# Substitutions in an antibody Fv against a RelE/ParE family toxin

The target is a type II toxin-antitoxin system RelE/ParE family toxin from Streptomycetaceae: MYALKYDATIAAVWDSLPPSVSARLSDVLASACTDPFTVTVPYGEDDGIMRMLVLDEVLVVIYLGHQTKTLHIYQIDYLG

The starting Fv, numbered sequentially along each chain: VH: QVQLQESGPGLVKPSETLSLTCTVSGYSITSGYFWNWIRQPFGKGLEWMGYILFNGYTGFNPSLKNRVTISRDTSKNQFSLKLSSVTAADTAVYYCARESLTKGMDYWGQGTTVTVSS VL: DIQMTQSPSSLSASVGDRVTITCRASQDIYNKLNWYQQKPGKAPKLLIYYADSLESGVPSRFSGSGSGTDYTFTISSLQPEDIATYFCQQSFLRPGTFGGGTKLEIK

The predicted pose of the binder on its target:
């Protein structure tokens, strides 16, 4: 189980999403924290660290700290 | 050294499709970054049109999304813009640019002027 | 869309002057604000990102500041080669929107 980490800038983007999009994003991020390789695809080279989630018109870039068991949100793009 | 260069016809008739290609050297468009199209009408500001991501996902400005297509040819290290149903309002200088996750657009092409002649 | 209001639209100053350009966003953009220089006939060049971070190779006379909705770009001592149009851009939300630009001329 990975612990979710993000800074205030990411929180602000997340809070600006439509409520239904924000709720779906929360659900998928919870799934990614449980099993990150099932719900994400590689971001760039498949190094097992930099990964993406794609939901409708939302793209999220994350990175994984395997030793610390942390999942960090690096970027949220909403195009809706 | 990363370089981007736009190419395509400088004159397009109204109602037709504008088509431009950006050729990238010094970095593979499949290795990272957002690959963008931006335009600048003469004497006016810059307008973001859309991107193709290094893995092929696309995103478009909502004001243009029904008219814009962005695609790529990875074997030529190129990405391309199509803008359908053009009018005189689409006359502009068109730029391609690379966008970093942590910065803005750090490498730009030289720009190409497209005139929509009524 | 987040509207960016840039002022002034044009400005004339002497070599050695301190030059200040401002951008105001229609909402908080959390310092996701970039500044570009566009010389005549050339593409824009990134100068400043994240409100106040100087891009590599950019002279130290260029600086940025601000937070929330109000941002400022400064040239501490104007040089002849700084003739250009300067643009701000917010990169907080898509579409990333640009200010209207400031055309800078030297007296």

Every structure and effect on binding described here is a computational prediction, not a measurement.

## VH N to E at position 55, VL Y to F at position 30

What follows from adding a charge in CDR-H2 and removing a hydroxyl in CDR-L1?

Predicted affinity decreases sharply, so the starting design stays. VH N55 only grazes target M52, while VL Y30 rests on target A12. The variant cannot be placed reliably, leaving the cause unclear.

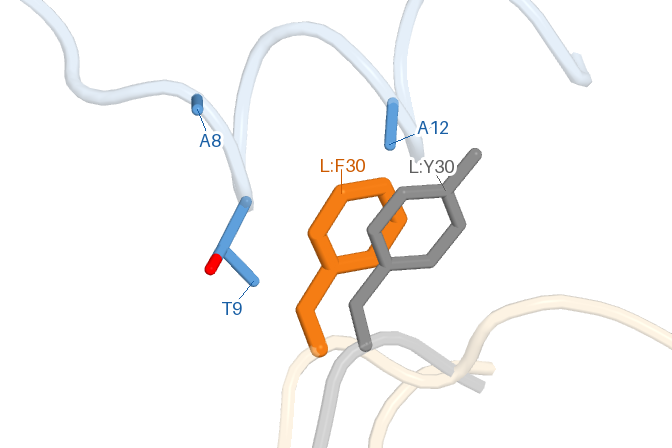
VL Y (gray) to F (orange) at position 30, overlaid on the earlier pose, with target A8, T9 and A12 (blue). Dashes in these pictures mark polar contacts in a single prediction; the discussion ignores those that don't recur across predictions.

## VH L to P at position 101, VL L to K at position 93

How does replacing a leucine in each CDR3 affect binding?

The pair is predicted to be highly damaging and is dropped. VH L101 lies against target Y43, V61, Y74 and Q75, and VL L93 against target V13. No dependable pose emerges, but either substitution could spoil hydrophobic packing.

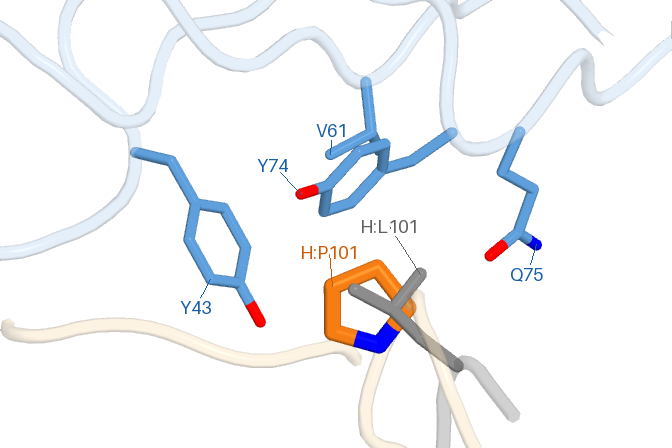
VH L to P at position 101, with target Y43, V61, Y74 and Q75.

## VH F to H at position 54

What does a smaller, polar ring do in CDR-H2?

It is predicted to improve binding and is carried forward. Like phenylalanine, histidine contacts target loop residues Y43 and G44, but it also hydrogen-bonds to the G44 backbone, a likely source of the gain. VH N55 also settles against target M52.

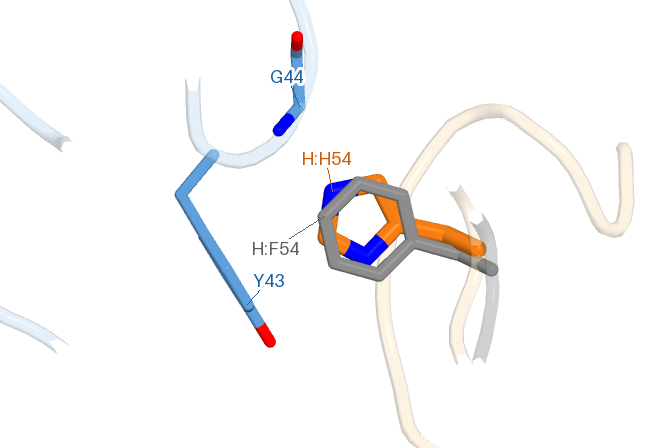
VH F to H at position 54, with target Y43 and G44.

## VH F to K at position 34, VL F to Y at position 92

What if two phenylalanines become more polar residues?

This variant is a far poorer predicted binder than the best design so far. VH F34 brushes target Y43, Q75 and D77, while VL F92 covers T9, A12 and V13 on the target helix. Without a credible new pose, neither substitution can be singled out.

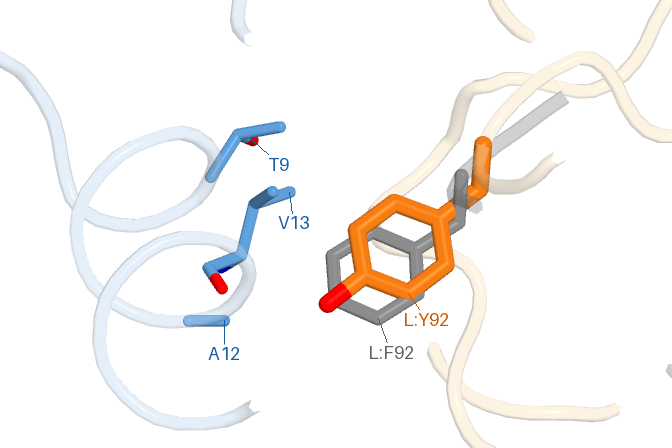
VL F to Y at position 92, with target T9, A12 and V13.

## VH H to W at position 54, VL R to N at position 94

How does a larger CDR-H2 ring fare alongside a lost CDR-L3 charge?

The combination is predicted to impair binding severely and is discarded. VH H54 hydrogen-bonds to target G44, and VL R94 forms a salt bridge with target D77. The new contacts are uncertain, but neutral asparagine cannot supply that bridge.

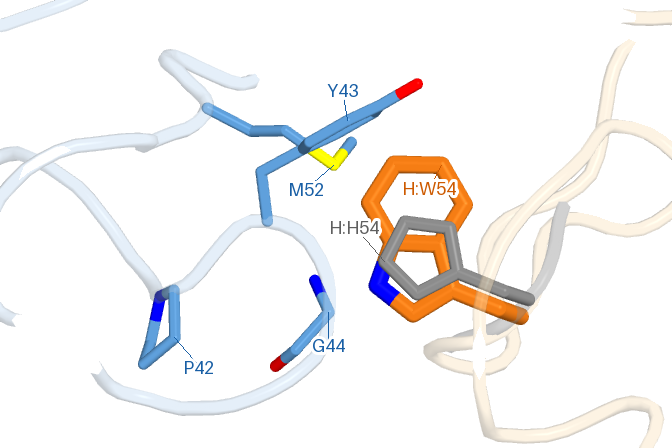
VH H to W at position 54, with target P42, Y43, G44 and M52.

## VL K to N at position 32, VL F to L at position 92

What happens with smaller side chains in CDR-L1 and CDR-L3?

Predicted affinity increases, and both substitutions are kept. VL N32 hydrogen-bonds to target T9, which lysine merely rests against. VL L92 keeps target T9 and V13 but releases A12, and VH Y51 shifts its packing from target L79 to D77. The new bond may help, though the two effects cannot be separated.

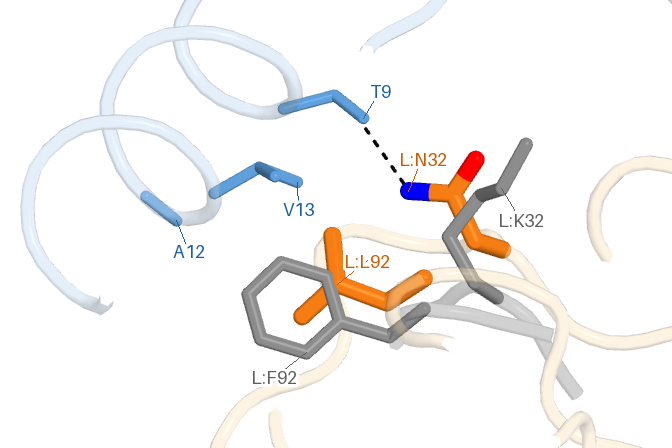
VL K to N at position 32 and F to L at position 92, with target T9, A12 and V13.

## VH F to V at position 34, VH F to Q at position 60

What comes of removing two VH rings?

Their removal is predicted to be strongly deleterious, so both stay. VH F34 leans on target Y43, and VH F60 skims target L79. Lost aromatic packing may matter, but there is no trustworthy pose to show it.

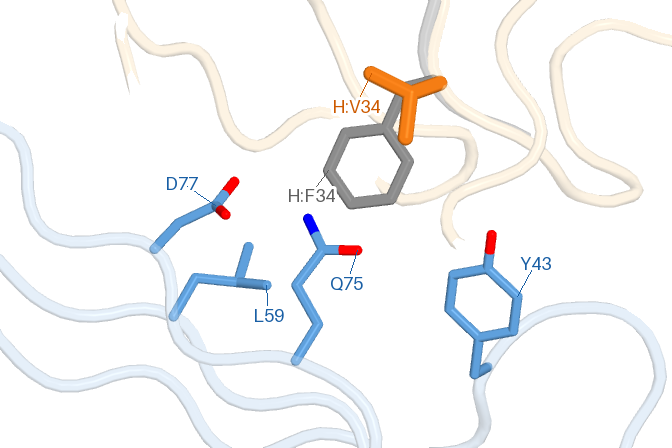
VH F to V at position 34, overlaid on the earlier pose, with target Y43, L59, Q75 and D77.

## VL N to T at position 32, VL R to K at position 94

How do two chemically conservative substitutions fare?

Predicted affinity falls steeply, and neither is kept. VL N32 bonds to target T9, and VL R94 pairs with target D77. The variant's placement is unresolved, but side-chain reach and shape may matter beyond polarity and charge.

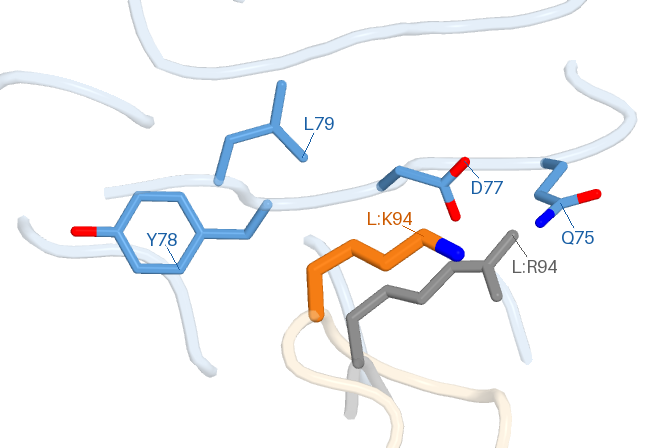
VL R to K at position 94, with target Q75, D77, Y78 and L79.

## VH Y to R at position 51, VH N to Y at position 55

What do a new charge and a new ring bring to CDR-H2?

They are predicted to be very damaging and are dropped. VH R51 replaces tyrosine's hydrogen bond to target D77 with a salt bridge, and VH Y55 reaches target V41 as well as M52. However, VH L53 loses target M52, and VH Y57 trades target M52 and V54 for a bond to the target D56 backbone. The new contacts apparently do not offset this rearrangement.

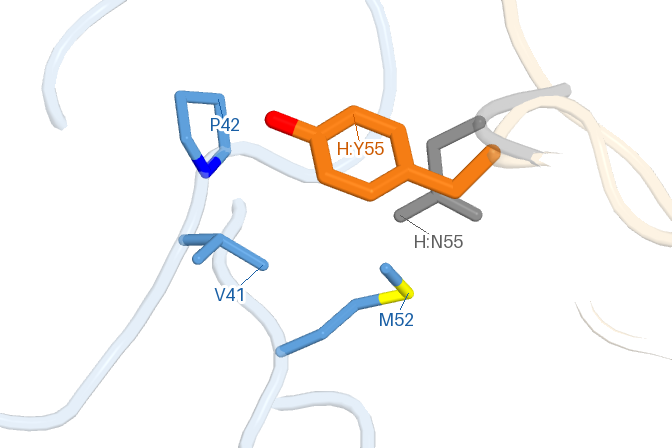
VH N to Y at position 55, with target V41, P42 and M52.

## VL N to Q at position 32

Does lengthening this amide matter?

Glutamine is predicted to impair binding, so asparagine stays. The longer side chain still touches target T9 but loses the hydrogen bond, suggesting that asparagine holds its amide at a more suitable distance.

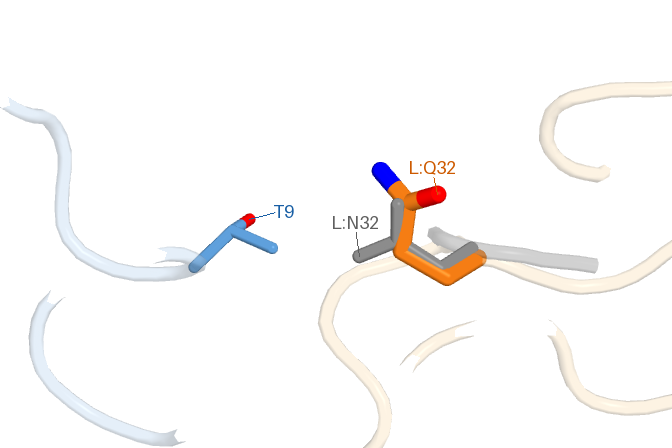
VL N to Q at position 32, with target T9.

## VH L to Y at position 101

What does an aromatic residue do here in CDR-H3?

It gives a much poorer predicted binder and is not retained. Tyrosine keeps leucine's contacts with target Y43, V61 and Q75 and adds M50 and Y74, while VL L92 loses target T9. The extra bulk may shift the Fv, though the contacts alone do not explain so large a drop.

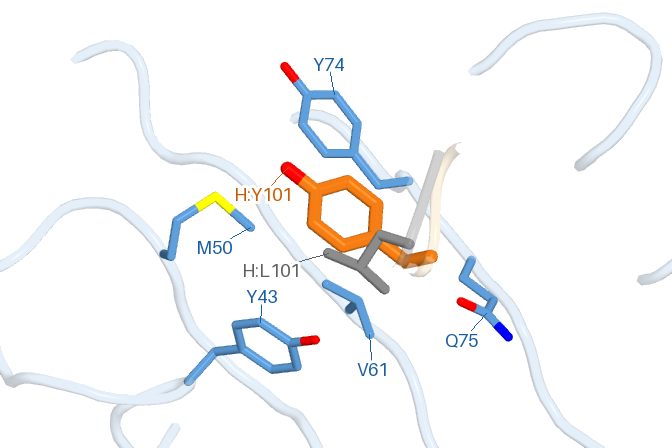
VH L to Y at position 101, with target Y43, M50, V61, Y74 and Q75.

## VL R to H at position 94

How does histidine compare with arginine in CDR-L3?

It is predicted to be severely deleterious, so arginine remains. VL R94 lies along target D77 and L79, and a shorter, mostly neutral histidine probably cannot maintain the D77 salt bridge. As with the variants carrying asparagine or lysine here, no reliable complex emerges.

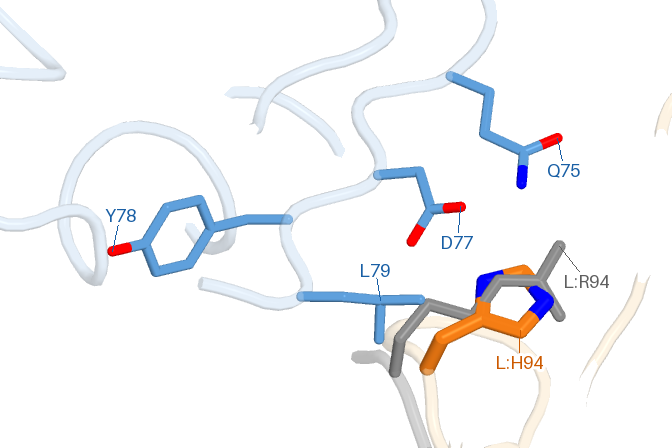
VL R to H at position 94, with target Q75, D77, Y78 and L79.

## VH Y to L at position 57

What if this CDR-H2 ring becomes aliphatic?

The substitution is predicted to be neutral, leaving the best design so far unchanged. Tyrosine touches target M52 and V54, leucine only V54. Nearby, VH F34 gains packing while VH Y51 and N55 lose some. The ring appears dispensable.

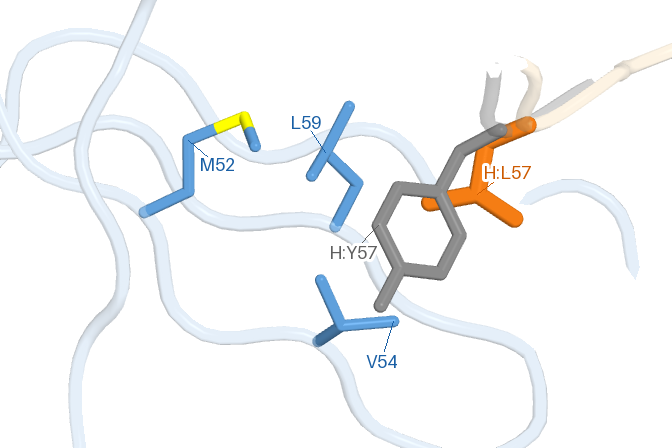
VH Y to L at position 57, with target M52, V54 and L59.

## VH Y to A at position 33, VH L to V at position 53

What results from trimming side chains in CDR-H1 and CDR-H2?

The pair is predicted to be advantageous and joins the best design so far. VH Y33 scarcely reaches target Y43, whereas A33 hydrogen-bonds to it through its own backbone. VH V53 keeps target M52 but gives up L59, and VH F34 gains target L59, V61 and Q75. Together, the smaller residues may let CDR-H1 sit closer.

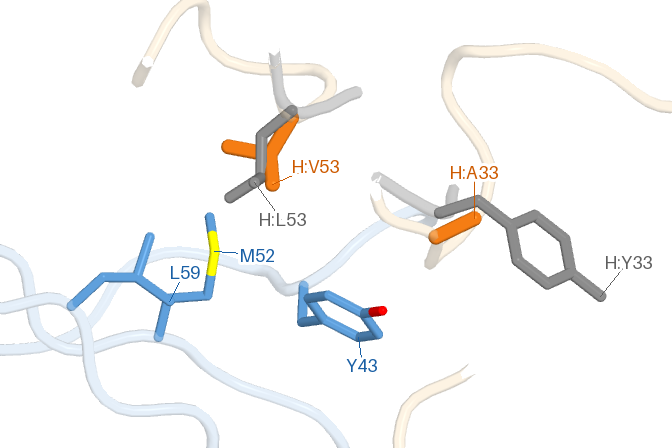
VH Y to A at position 33 and L to V at position 53, with target Y43, M52 and L59.

## VH Y to G at position 57

What if this side chain is removed altogether?

Glycine is predicted to be beneficial and is kept. Tyrosine's contacts with target V54 and L59 vanish, and VH H54 loses target G44, hydrogen bond included. In exchange, the VH G32 backbone bonds to target Y43, VH V53 meets that same residue, and VH N55 reaches target V41. A more flexible CDR-H2 may settle better against this target loop.

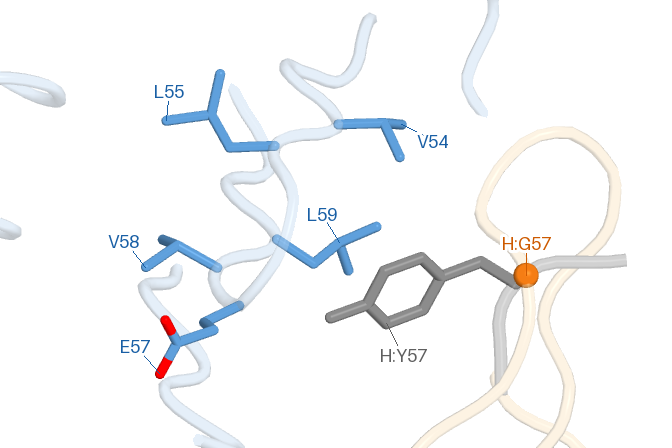
VH Y to G at position 57, with target V54, L55, E57, V58 and L59.

## What this target wants from a binder

The best design overall is a far better predicted binder than the start, with a confidently modelled interface. It carries VH A33, V53, H54 and G57 and VL N32 and L92: VH: QVQLQESGPGLVKPSETLSLTCTVSGYSITSGAFWNWIRQPFGKGLEWMGYIVHNGGTGFNPSLKNRVTISRDTSKNQFSLKLSSVTAADTAVYYCARESLTKGMDYWGQGTTVTVSS VL: DIQMTQSPSSLSASVGDRVTITCRASQDIYNNLNWYQQKPGKAPKLLIYYADSLESGVPSRFSGSGSGTDYTFTISSLQPEDIATYFCQQSLLRPGTFGGGTKLEIK

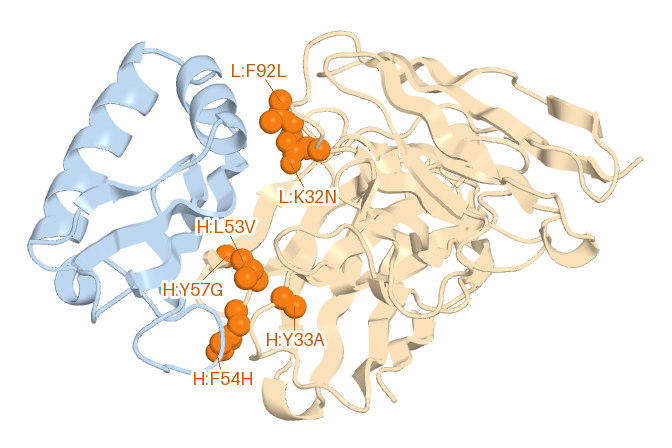
The final complex, with the target pale blue, the binder pale orange and side chains that differ from the start as orange spheres.

The predictions favor arginine at VL 94 and tyrosine at VH 51, which meet target D77 with a salt bridge and a hydrogen bond. Against target Y43, V61 and Q75, they favor hydrophobic VH F34 and L101. Along the target helix, they favor a short amide at VL 32 for T9, with VL Y30, L92 and L93 covering A12 and V13.

Small residues at VH 33, 53 and 57 are also favored, apparently letting the CDR-H1 backbone reach target Y43 and VH N55 bond to the target P42 backbone. The predictions argue against replacing VL R94, lengthening VL N32 or putting tyrosine at VH 101, and against assuming that more contacts make a better design.